An arginine near the end of the target's chain stands out at this site, a long, charged side chain on a strand that otherwise offers two isoleucines and a methionine. The target is the UPF0102 protein EKK30_03215 from Pseudomonadota, possibly just one domain of it, and the binder is a nanobody.

Target sequence: MNSNVNDDFRQRLERRRRHRSGLTAETIVAAVYMMTGHRILGRRFKTPVGEIDLIAIRKKRVAFIEVKRRQTTEDAEDAITLTMRRRVRRAADLWLARNPQYQAHDVGFDLVFVLPWRFPIIMRDAL

Starting nanobody: EVQLVESGGGLVQAGGSLRLSCVASGIITDDNPLAWYRQPPGNERDWVATIYQDLKLYADSVKGRFTVSRDNAKNTLYLQMNSLEPEDTATYYCWDQFRDIWGQGTLVTVSS

Co-folded model of the target and the binder:
């Protein structure tokens, strides 16, 4: 497979967006991260102290990803709270304890907005 | 390879204003999400603002005081910073999401 695999993948993703009812924002974001060279390590990692929507890796950086679906730009402006940052970071600490092969990797805490009719907005290291 | 160069930083008294610029050596468009980040001395890098098409997003700490904008004809991203506070002291970086590149930063120092 070659560059046509990436083009075909992007086209299949776009068709799913056009015909989707019931697709989750998390699935869309996972596809976007894979398209940019990430591998998905986990989805919906839940703990008593918090949860992480997606976990992805590219090179030596593990990204702990929070996905927010919003209807309007005004909704998006309320995105980041101290409580949300703490919960994601606590869940990430637990995940890393259970996955020691990644403990020496760089760690990022990304926020991704999914808005109607727009490409997802990645705010790298915003949490 | 495209490079980003920030400018406009400096020393300013609290309550003052500065306008930062980030000039890209390549073409930017409305479909190219661009962002400002800052790194206070001795601290982690924090997100400040993002612009993507008509969408402008701001961190809570800067809402109402900072305005992000861009001029695609000049390949330039701007950050207008008003009502500056000492807590705004940091090195400011621009980030191009699709290219995953950063500028080298421009220092802003706000004295009380």
């Amino acid at each position: 497979m070659n560059s046509n695999v990436n083009d075909d993948f992007r086209q299949r993703l776009e068709r799913r967006r056009r015909h989707r009812s019931g697709l989750t924002a998390e699935t869309i974001v996972a596809a976007v991260y894979m398209m940019t060279g990430h591998r998905i390590l986990g989805r919906r990692f839940k703990t008593p102290v918090g949860e992480i929507d997606l976990i992805a890796i590219r090179k030596k950086r593990v990204a702990f990803i929070e996905v927010k679906r919003r209807q309007t730009t005004e909704d998006a402006e309320d995105a980041i709270t101290l409580t949300m940052r703490r919960r994601v970071r606590r869940a990430a600490d637990l995940w890393l304890a259970r996955n020691p092969q990644y403990q020496a990797h760089d760690v990022g805490f990304d926020l991704v907005f999914v808005l109607p009719w727009r490409f997802p907005i990645i705010m790298r290291d915003a949490l | 390879e495209v490079q980003l160069v920030e400018s406009g930083g400096g020393l300013v008294q609290a309550g003052g204003s500065l306008r930062l610029s980030c000039v890209a050596s390549g073409i930017i468009t409305d479909d190219n999400p661009l962002a400002w980040y800052r790194q206070p001395p001795g601290n982690e890098r924090d997100w400040v603002a993002t612009i993507y098409q008509d969408l402008k997003l701001y961190a809570d700490s800067v809402k109402g005081r900072f305005t992000v904008s861009r001029d695609n004809a000049k390949n330039t991203l701007y950050l207008q910073m008003n009502s500056l506070e000492p807590e705004d002291t940091a090195t400011y970086y621009c980030w191009d999401q699709f290219r995953d590149i950063w500028g080298q930063g421009t220092l802003v120092t706000v004295s009380s």

Every structure here, and every gain, loss or tie, is computed rather than measured. Numbering runs sequentially along each chain, without an antibody scheme.

That arginine is target Arg124, and at the start the binder's Tyr37, Trp95 and Asp100 gather around it. CDR2 lies against target Ile121, Met123 and the helix carrying Thr73 and Ala76. Each round makes one or more swaps in the incumbent, the best design so far.

Round 1 combines Tyr52Phe, Leu55Glu and Leu57Val, and the predicted interface is far worse than the incumbent's. Binder Tyr52 had hydrogen-bonded to the backbone of target Phe119, while the two leucines covered target Ile121, Phe113 and Met123. The variant cannot be placed reliably, so lost hydrophobic cover is only a plausible explanation.

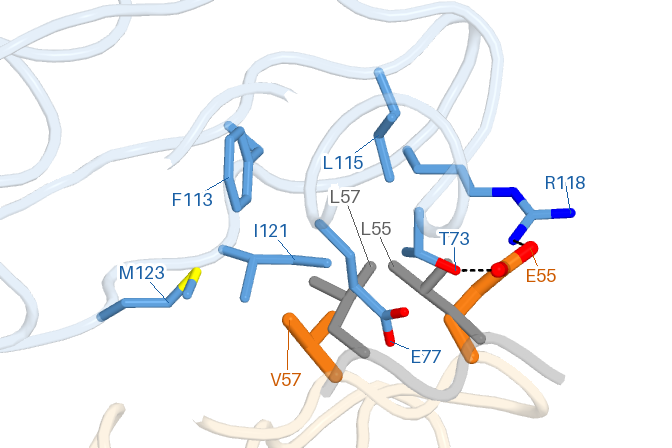
Leu55Glu and Leu57Val near target Thr73, Phe113, Ile121 and Met123, with old side chains gray, new ones orange and target residues blue. These views use one predicted model apiece and draw its polar contacts as dashes; the text goes by what most predictions agree on, which may be fewer bonds.

Round 2 tries Lys56Leu, which leaves predicted affinity about where it is. Either side chain only grazes target Glu77, so Lys56 stays.

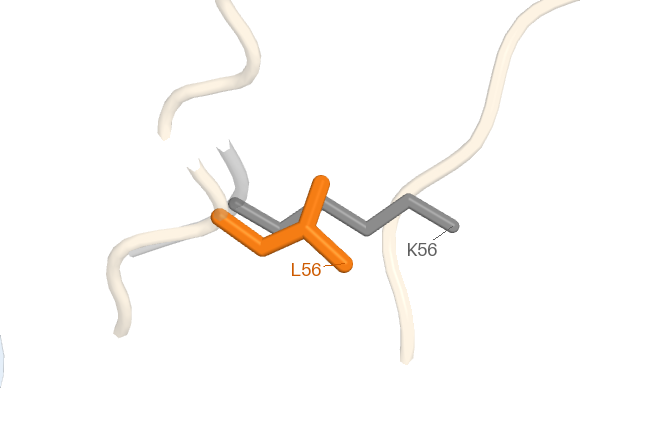
Lys56Leu, with no target residue near enough to draw.

In round 3, Asp100Ser makes an about equally effective binder in the model. A salt bridge to target Arg124 gives way to a glancing contact with target Arg58, suggesting that the bridge is worth little in this setting. The swap is not kept.

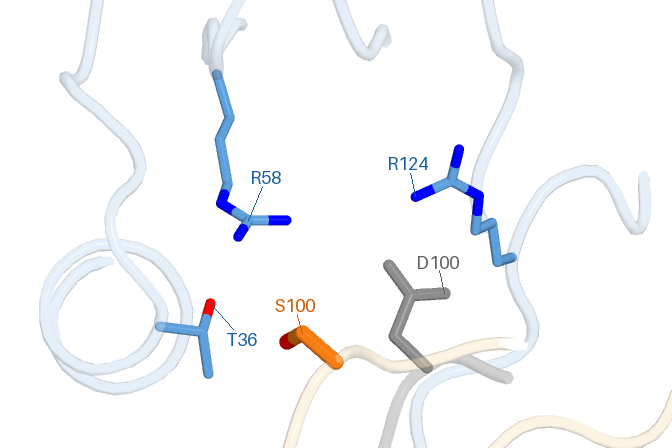
Asp100Ser with target Thr36, Arg58 and Arg124.

Round 4 brings Tyr52Met, Leu55Tyr and Gln97Val, and the prediction is that this variant binds far worse. Binder Tyr52 and Gln97 had hydrogen-bonded to the target backbone at Phe119 and Ile122, and Leu55 had touched target Thr73 and Ile121. No trustworthy pose emerges to show which change matters.

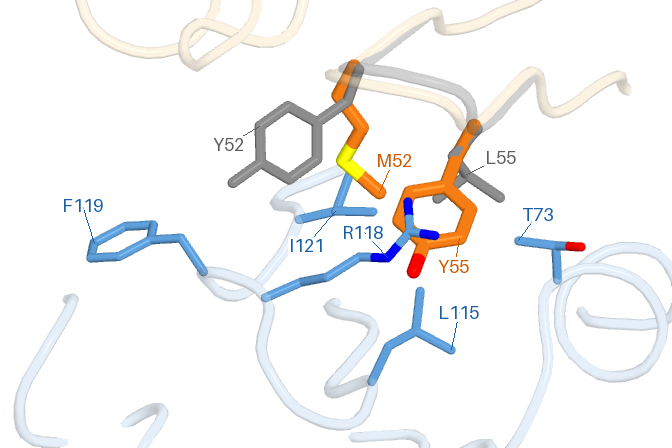
Leu55Tyr and Tyr52Met laid onto the earlier pose, near target Thr73, Phe119 and Ile121.

For round 5, Leu57Trp, the computed verdict is favorable. The indole keeps leucine's contacts with target Ala76, Phe113 and Met123, reaches Ile121, and hydrogen-bonds to the Ala76 backbone. A broad ring with an NH donor seems to suit this hydrophobic patch and its polar rim. Although binder Asp54 loses its salt bridge to target Arg118, this becomes the incumbent.

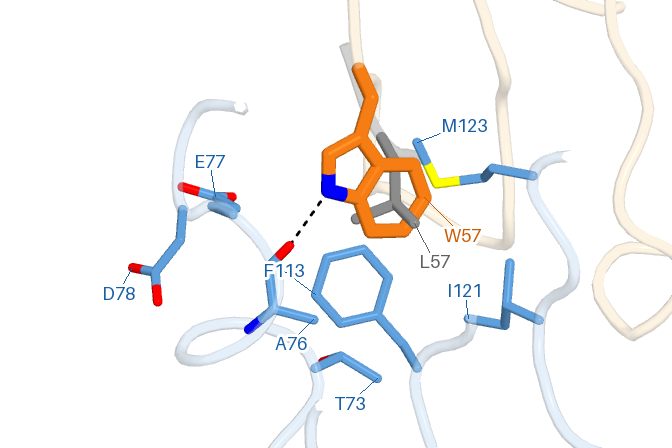
Leu57Trp among target Ala76, Phe113, Ile121 and Met123.

The round 6 variant, Thr50Ser with Tyr52Phe and Leu55Ile, is predicted to engage the target far less strongly. Ser50 all but loses threonine's contact with target Met123, while Phe52 and Ile55 keep their predecessors' neighbors. The missing methyl at 50 or hydroxyl at 52 could matter, but neither is isolated.

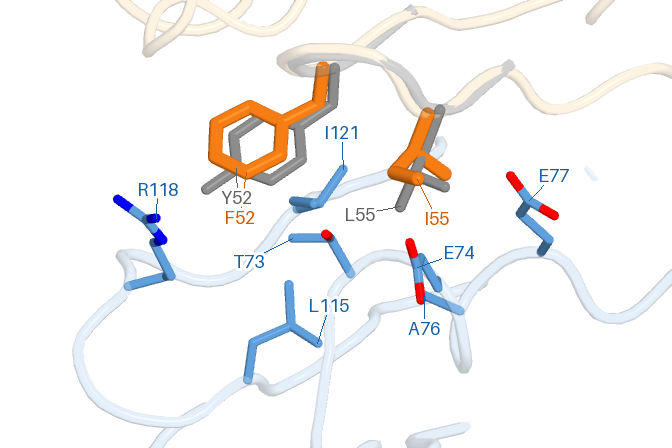
Tyr52Phe and Leu55Ile near target Thr73, Glu77, Arg118 and Ile121.

With Gln53Tyr, Asp54Ser and Trp95Phe in round 7, the modelled interface falls far below the incumbent's. Binder Gln53 and Asp54 had hardly reached the target, whereas Trp95 lay against target Arg124. Without a dependable pose, the cause stays open.

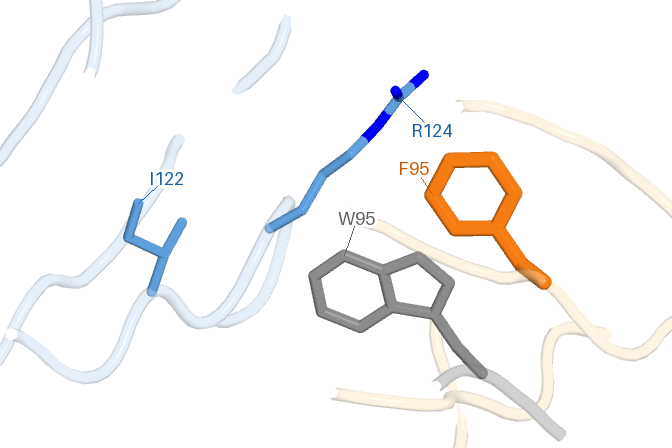
Trp95Phe beside target Ile122 and Arg124.

Round 8 tries Pro33Arg, Leu55Tyr and Trp57Tyr, which together sharply weaken predicted affinity. Binder Pro33 had rested on target Ile121, Leu55 on Thr73 and Glu77, and Trp57 on the hydrophobic patch. Arginine may be a poor neighbor for that isoleucine, but the placement is too uncertain to tell.

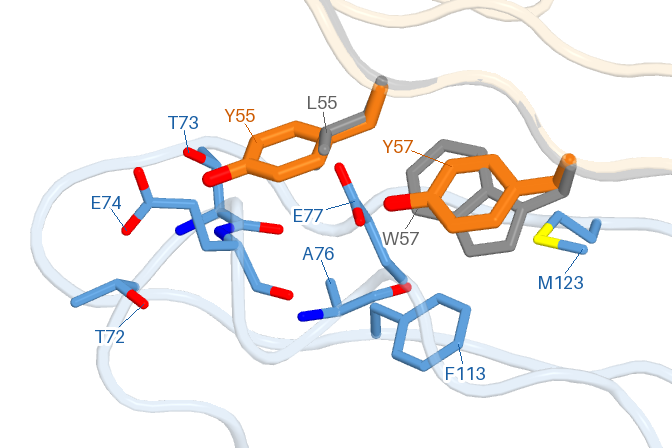
Trp57Tyr and Leu55Tyr laid onto the earlier pose, near target Thr73, Glu77, Phe113 and Met123.

In round 9, Thr50Asn makes a weaker binder in the model. Asparagine gains a hydrogen bond to the backbone of target Ile122 but gives up the packing against Met123. The small nonpolar contact is apparently worth more, and Thr50 stays.

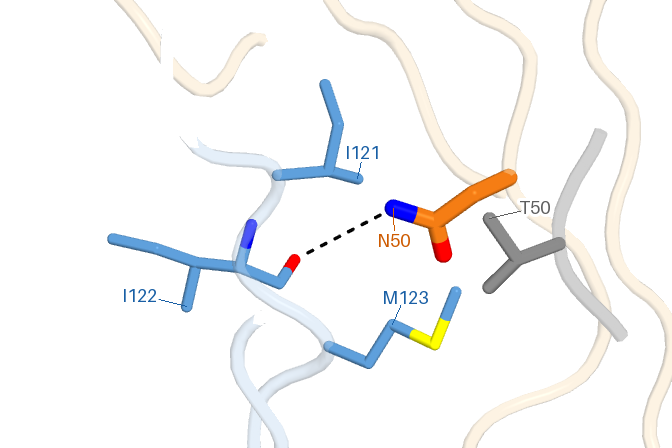
Thr50Asn beside target Ile121, Ile122 and Met123.

Round 10 brings Pro33Val, Leu55Arg and Trp95Asp, and the prediction is that this variant binds better. Val33 sits on target Ile121 as proline did. Arg55 keeps the contact with target Thr73, adding hydrogen bonds to the backbone of Ala76 and Glu77 and a salt bridge to Asp78. Asp95 replaces aromatic packing on target Arg124 with a salt bridge.

Binder Asp100 now leaves that arginine for target Arg58 and Lys59, and binder Arg99 gains a backbone hydrogen bond with target Arg124. Better charge matching on both sides of the hydrophobic patch is a reasonable reading, though no single swap can take the credit. All three go forward.

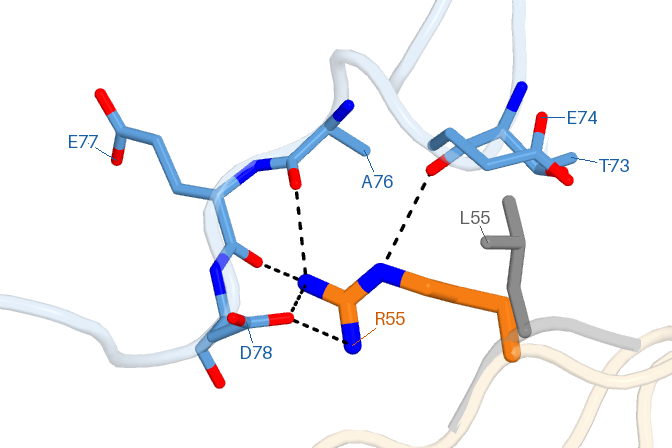
Leu55Arg with target Thr73, Ala76, Glu77 and Asp78.

For round 11, Asp100Thr, the computed verdict is unfavorable. Threonine touches target Arg58 but cannot replace the salt bridges to it and Lys59. Removing this charge made little difference in round 3, so its value probably depends on its new partners.

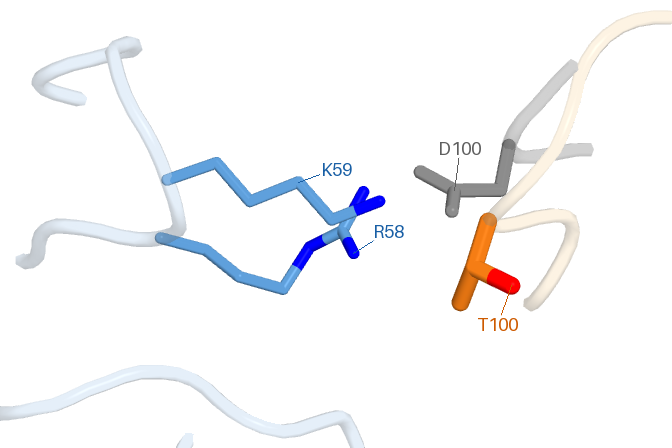
Asp100Thr beside target Arg58 and Lys59.

The round 12 variant, Tyr58Phe, is expected to engage the target about as strongly as the incumbent. Neither ring makes a lasting contact. Binder Arg55 and Gln97 lose hydrogen bonds to the target backbone at Ala76 and Pro120 without evident cost, and the incumbent stands.

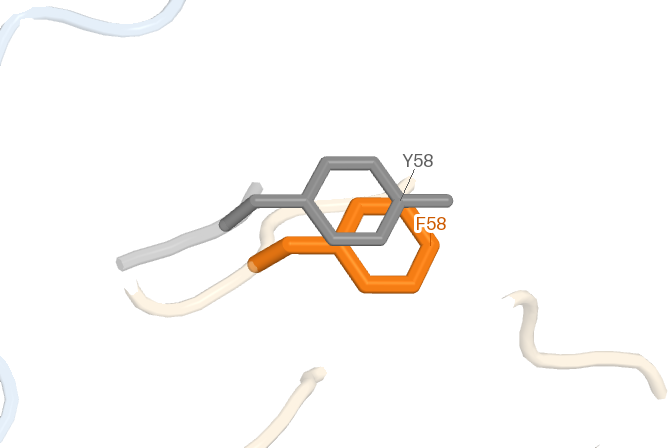
Tyr58Phe, with no target residue within drawing range.

With Val33Ile in round 13, the predicted interface is worse than the incumbent's. Isoleucine still meets target Ile121, but binder Thr50 comes off target Met123, and Tyr52 and Arg55 lose hydrogen bonds to target Arg118 and Ala76. The extra carbon may nudge CDR2 out of position.

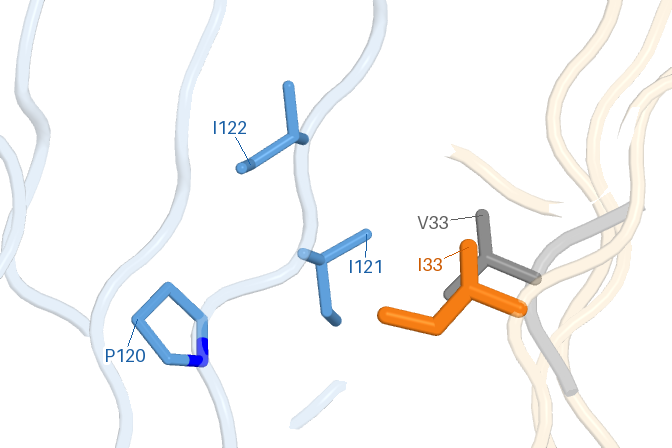
Val33Ile beside target Pro120, Ile121 and Ile122.

Round 14 tries Tyr52Ser, which weakens predicted affinity. Tyrosine had lain against target Thr73 and Ile121 and hydrogen-bonded to Arg118, and serine scarcely reaches any of them. Binder Asp54 picks up polar contacts with target Thr73 and Arg118, but these seem not to make up for the ring.

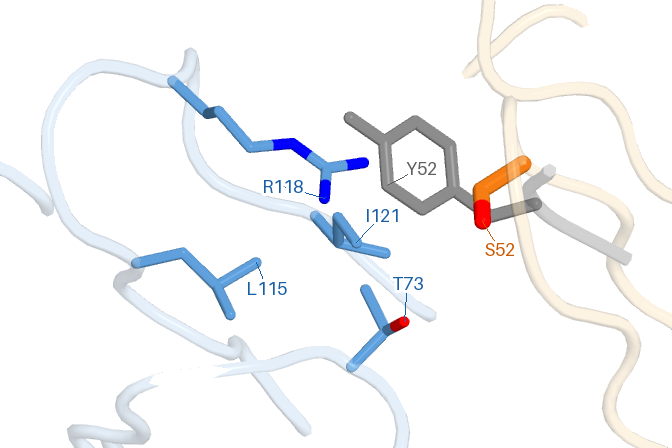
Tyr52Ser among target Thr73, Arg118 and Ile121.

In round 15, Arg55Leu, Trp57Phe and Phe98Leu make a far weaker binder in the model. Leu55 retains only target Thr73. Phe57 still covers target Phe113 and Met123 but cannot donate the indole's hydrogen bond, which in this incumbent goes to the Glu77 backbone. Leu98 trades target Thr36 and Phe119 for Ile122. The loss of polar anchors plausibly contributes.

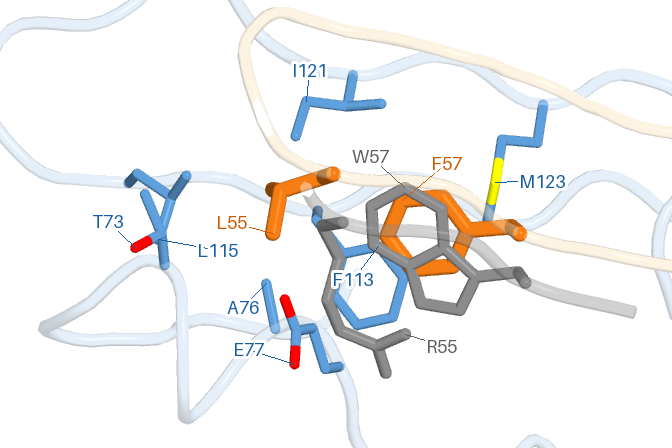
Trp57Phe and Arg55Leu near target Thr73, Glu77, Phe113 and Met123.

Round 16 brings Arg55Lys, and the prediction is that it binds better. Lysine lies along target Thr73 and Glu77 without arginine's backbone hydrogen bonds or its salt bridge to target Asp78, so the contacts do not explain the gain. The positive charge remains near this acidic stretch, and Lys55 joins the incumbent.

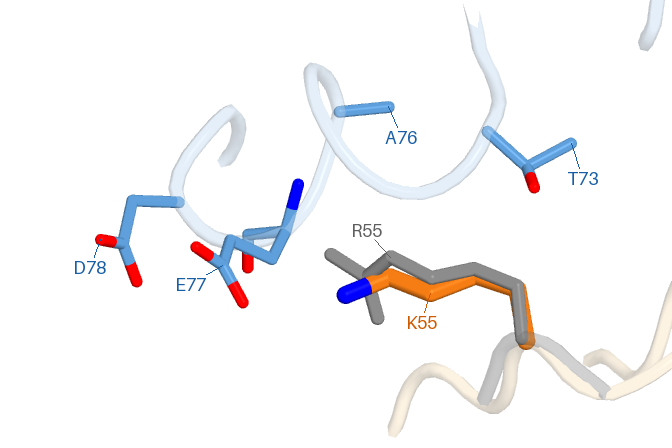
Arg55Lys with target Thr73, Ala76, Glu77 and Asp78.

For round 17, Lys55Gln, the computed verdict is unfavorable. Glutamine keeps target Thr73 but loses Glu77, and binder Trp57 slips off target Ile121. This suggests that a positive charge helps here even without a defined salt bridge.

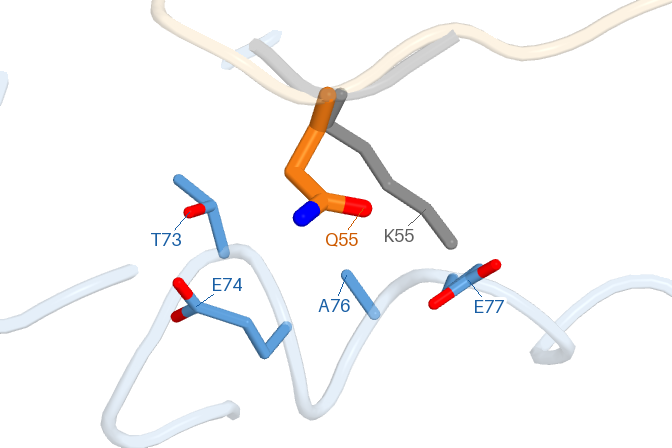
Lys55Gln with target Thr73, Glu74 and Glu77.

The round 18 variant, Tyr52Asn with Gln53Arg and Asp100Ser, is predicted to engage the target less strongly. Asn52 keeps target Ile121 and hydrogen-bonds to Arg118, but loses Thr73. Arg53 puts a like charge beside target Arg118, which loses its salt bridge with binder Asp31, and Ser100 gives up the bridges to target Arg58 and Lys59. Poorer electrostatics could account for the drop.

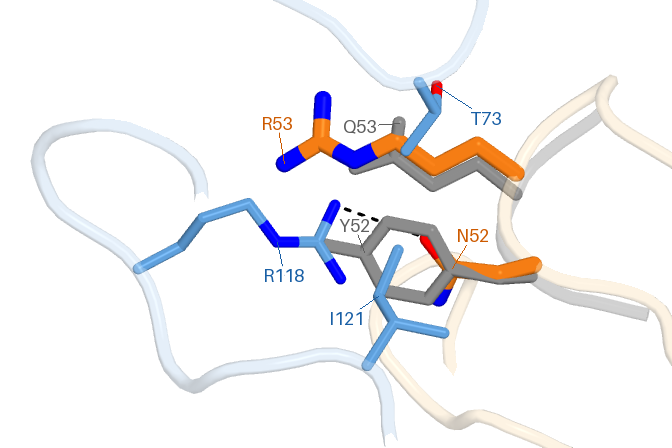
Tyr52Asn and Gln53Arg near target Thr73, Arg118 and Ile121.

With Trp57Phe, Asp95Tyr and Phe98Tyr in round 19, the modelled interface is far worse than the incumbent's. The swaps remove the hydrogen-bond donor for target Ala76 and the acidic partner of target Arg124, and add a hydroxyl to the ring on target Phe119. No reliable pose is found, so their shares are unknown.

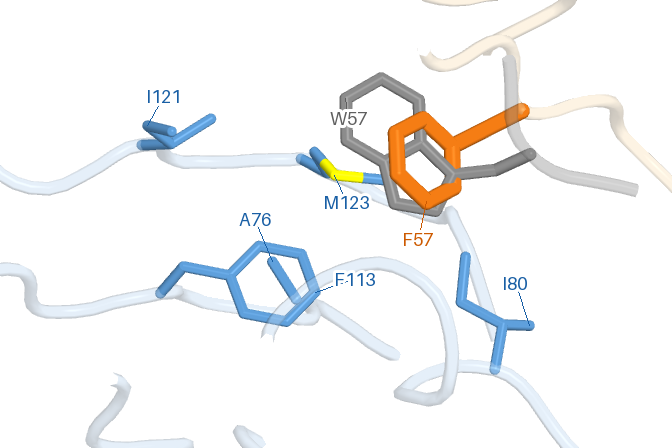
Trp57Phe among target Ala76, Phe113, Ile121 and Met123.

The best design overall comes from round 16. It carries Pro33Val, Leu55Lys, Leu57Trp and Trp95Asp, has a confidently modelled interface, and is predicted to bind far better than the start.

Final nanobody: EVQLVESGGGLVQAGGSLRLSCVASGIITDDNVLAWYRQPPGNERDWVATIYQDKKWYADSVKGRFTVSRDNAKNTLYLQMNSLEPEDTATYYCDDQFRDIWGQGTLVTVSS

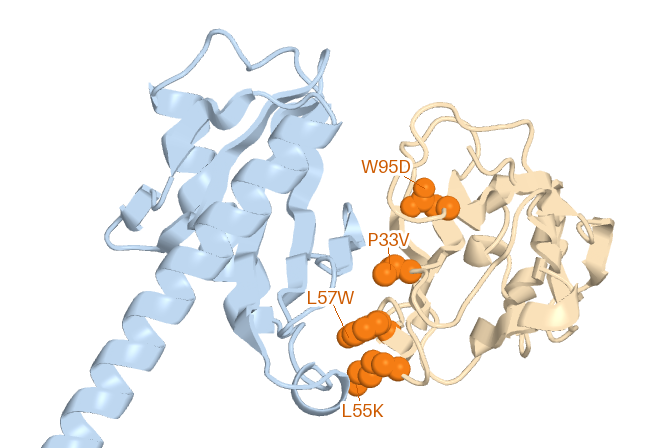
The whole final complex, with the target pale blue, the binder pale orange and the side chains that differ from the start as orange spheres.

The predictions favor a binder that covers target Phe113, Ile121 and Met123 and matches the charges around them. For the cover, they prefer tryptophan at binder position 57, tyrosine at 52, threonine at 50 and a compact valine at 33. For the charges, they prefer lysine at 55, by target Glu77, and aspartate at 100, by target Arg58 and Lys59. Aspartate at 95 pairs with target Arg124, though it was never tested alone. The binder's framework Tyr37 and Trp47, never varied, and its CDR3 Gln97 and Phe98 add contacts along the target's last strand and flanking loops.

Binder positions 56 and 58 tolerate the swaps tried. The predictions argue against isoleucine at 33, asparagine at 50, a small side chain at 52, and removing the charge at 55 or, once it has its two basic partners, at 100. Every replacement of Trp57 also fares badly, although always in company with other swaps.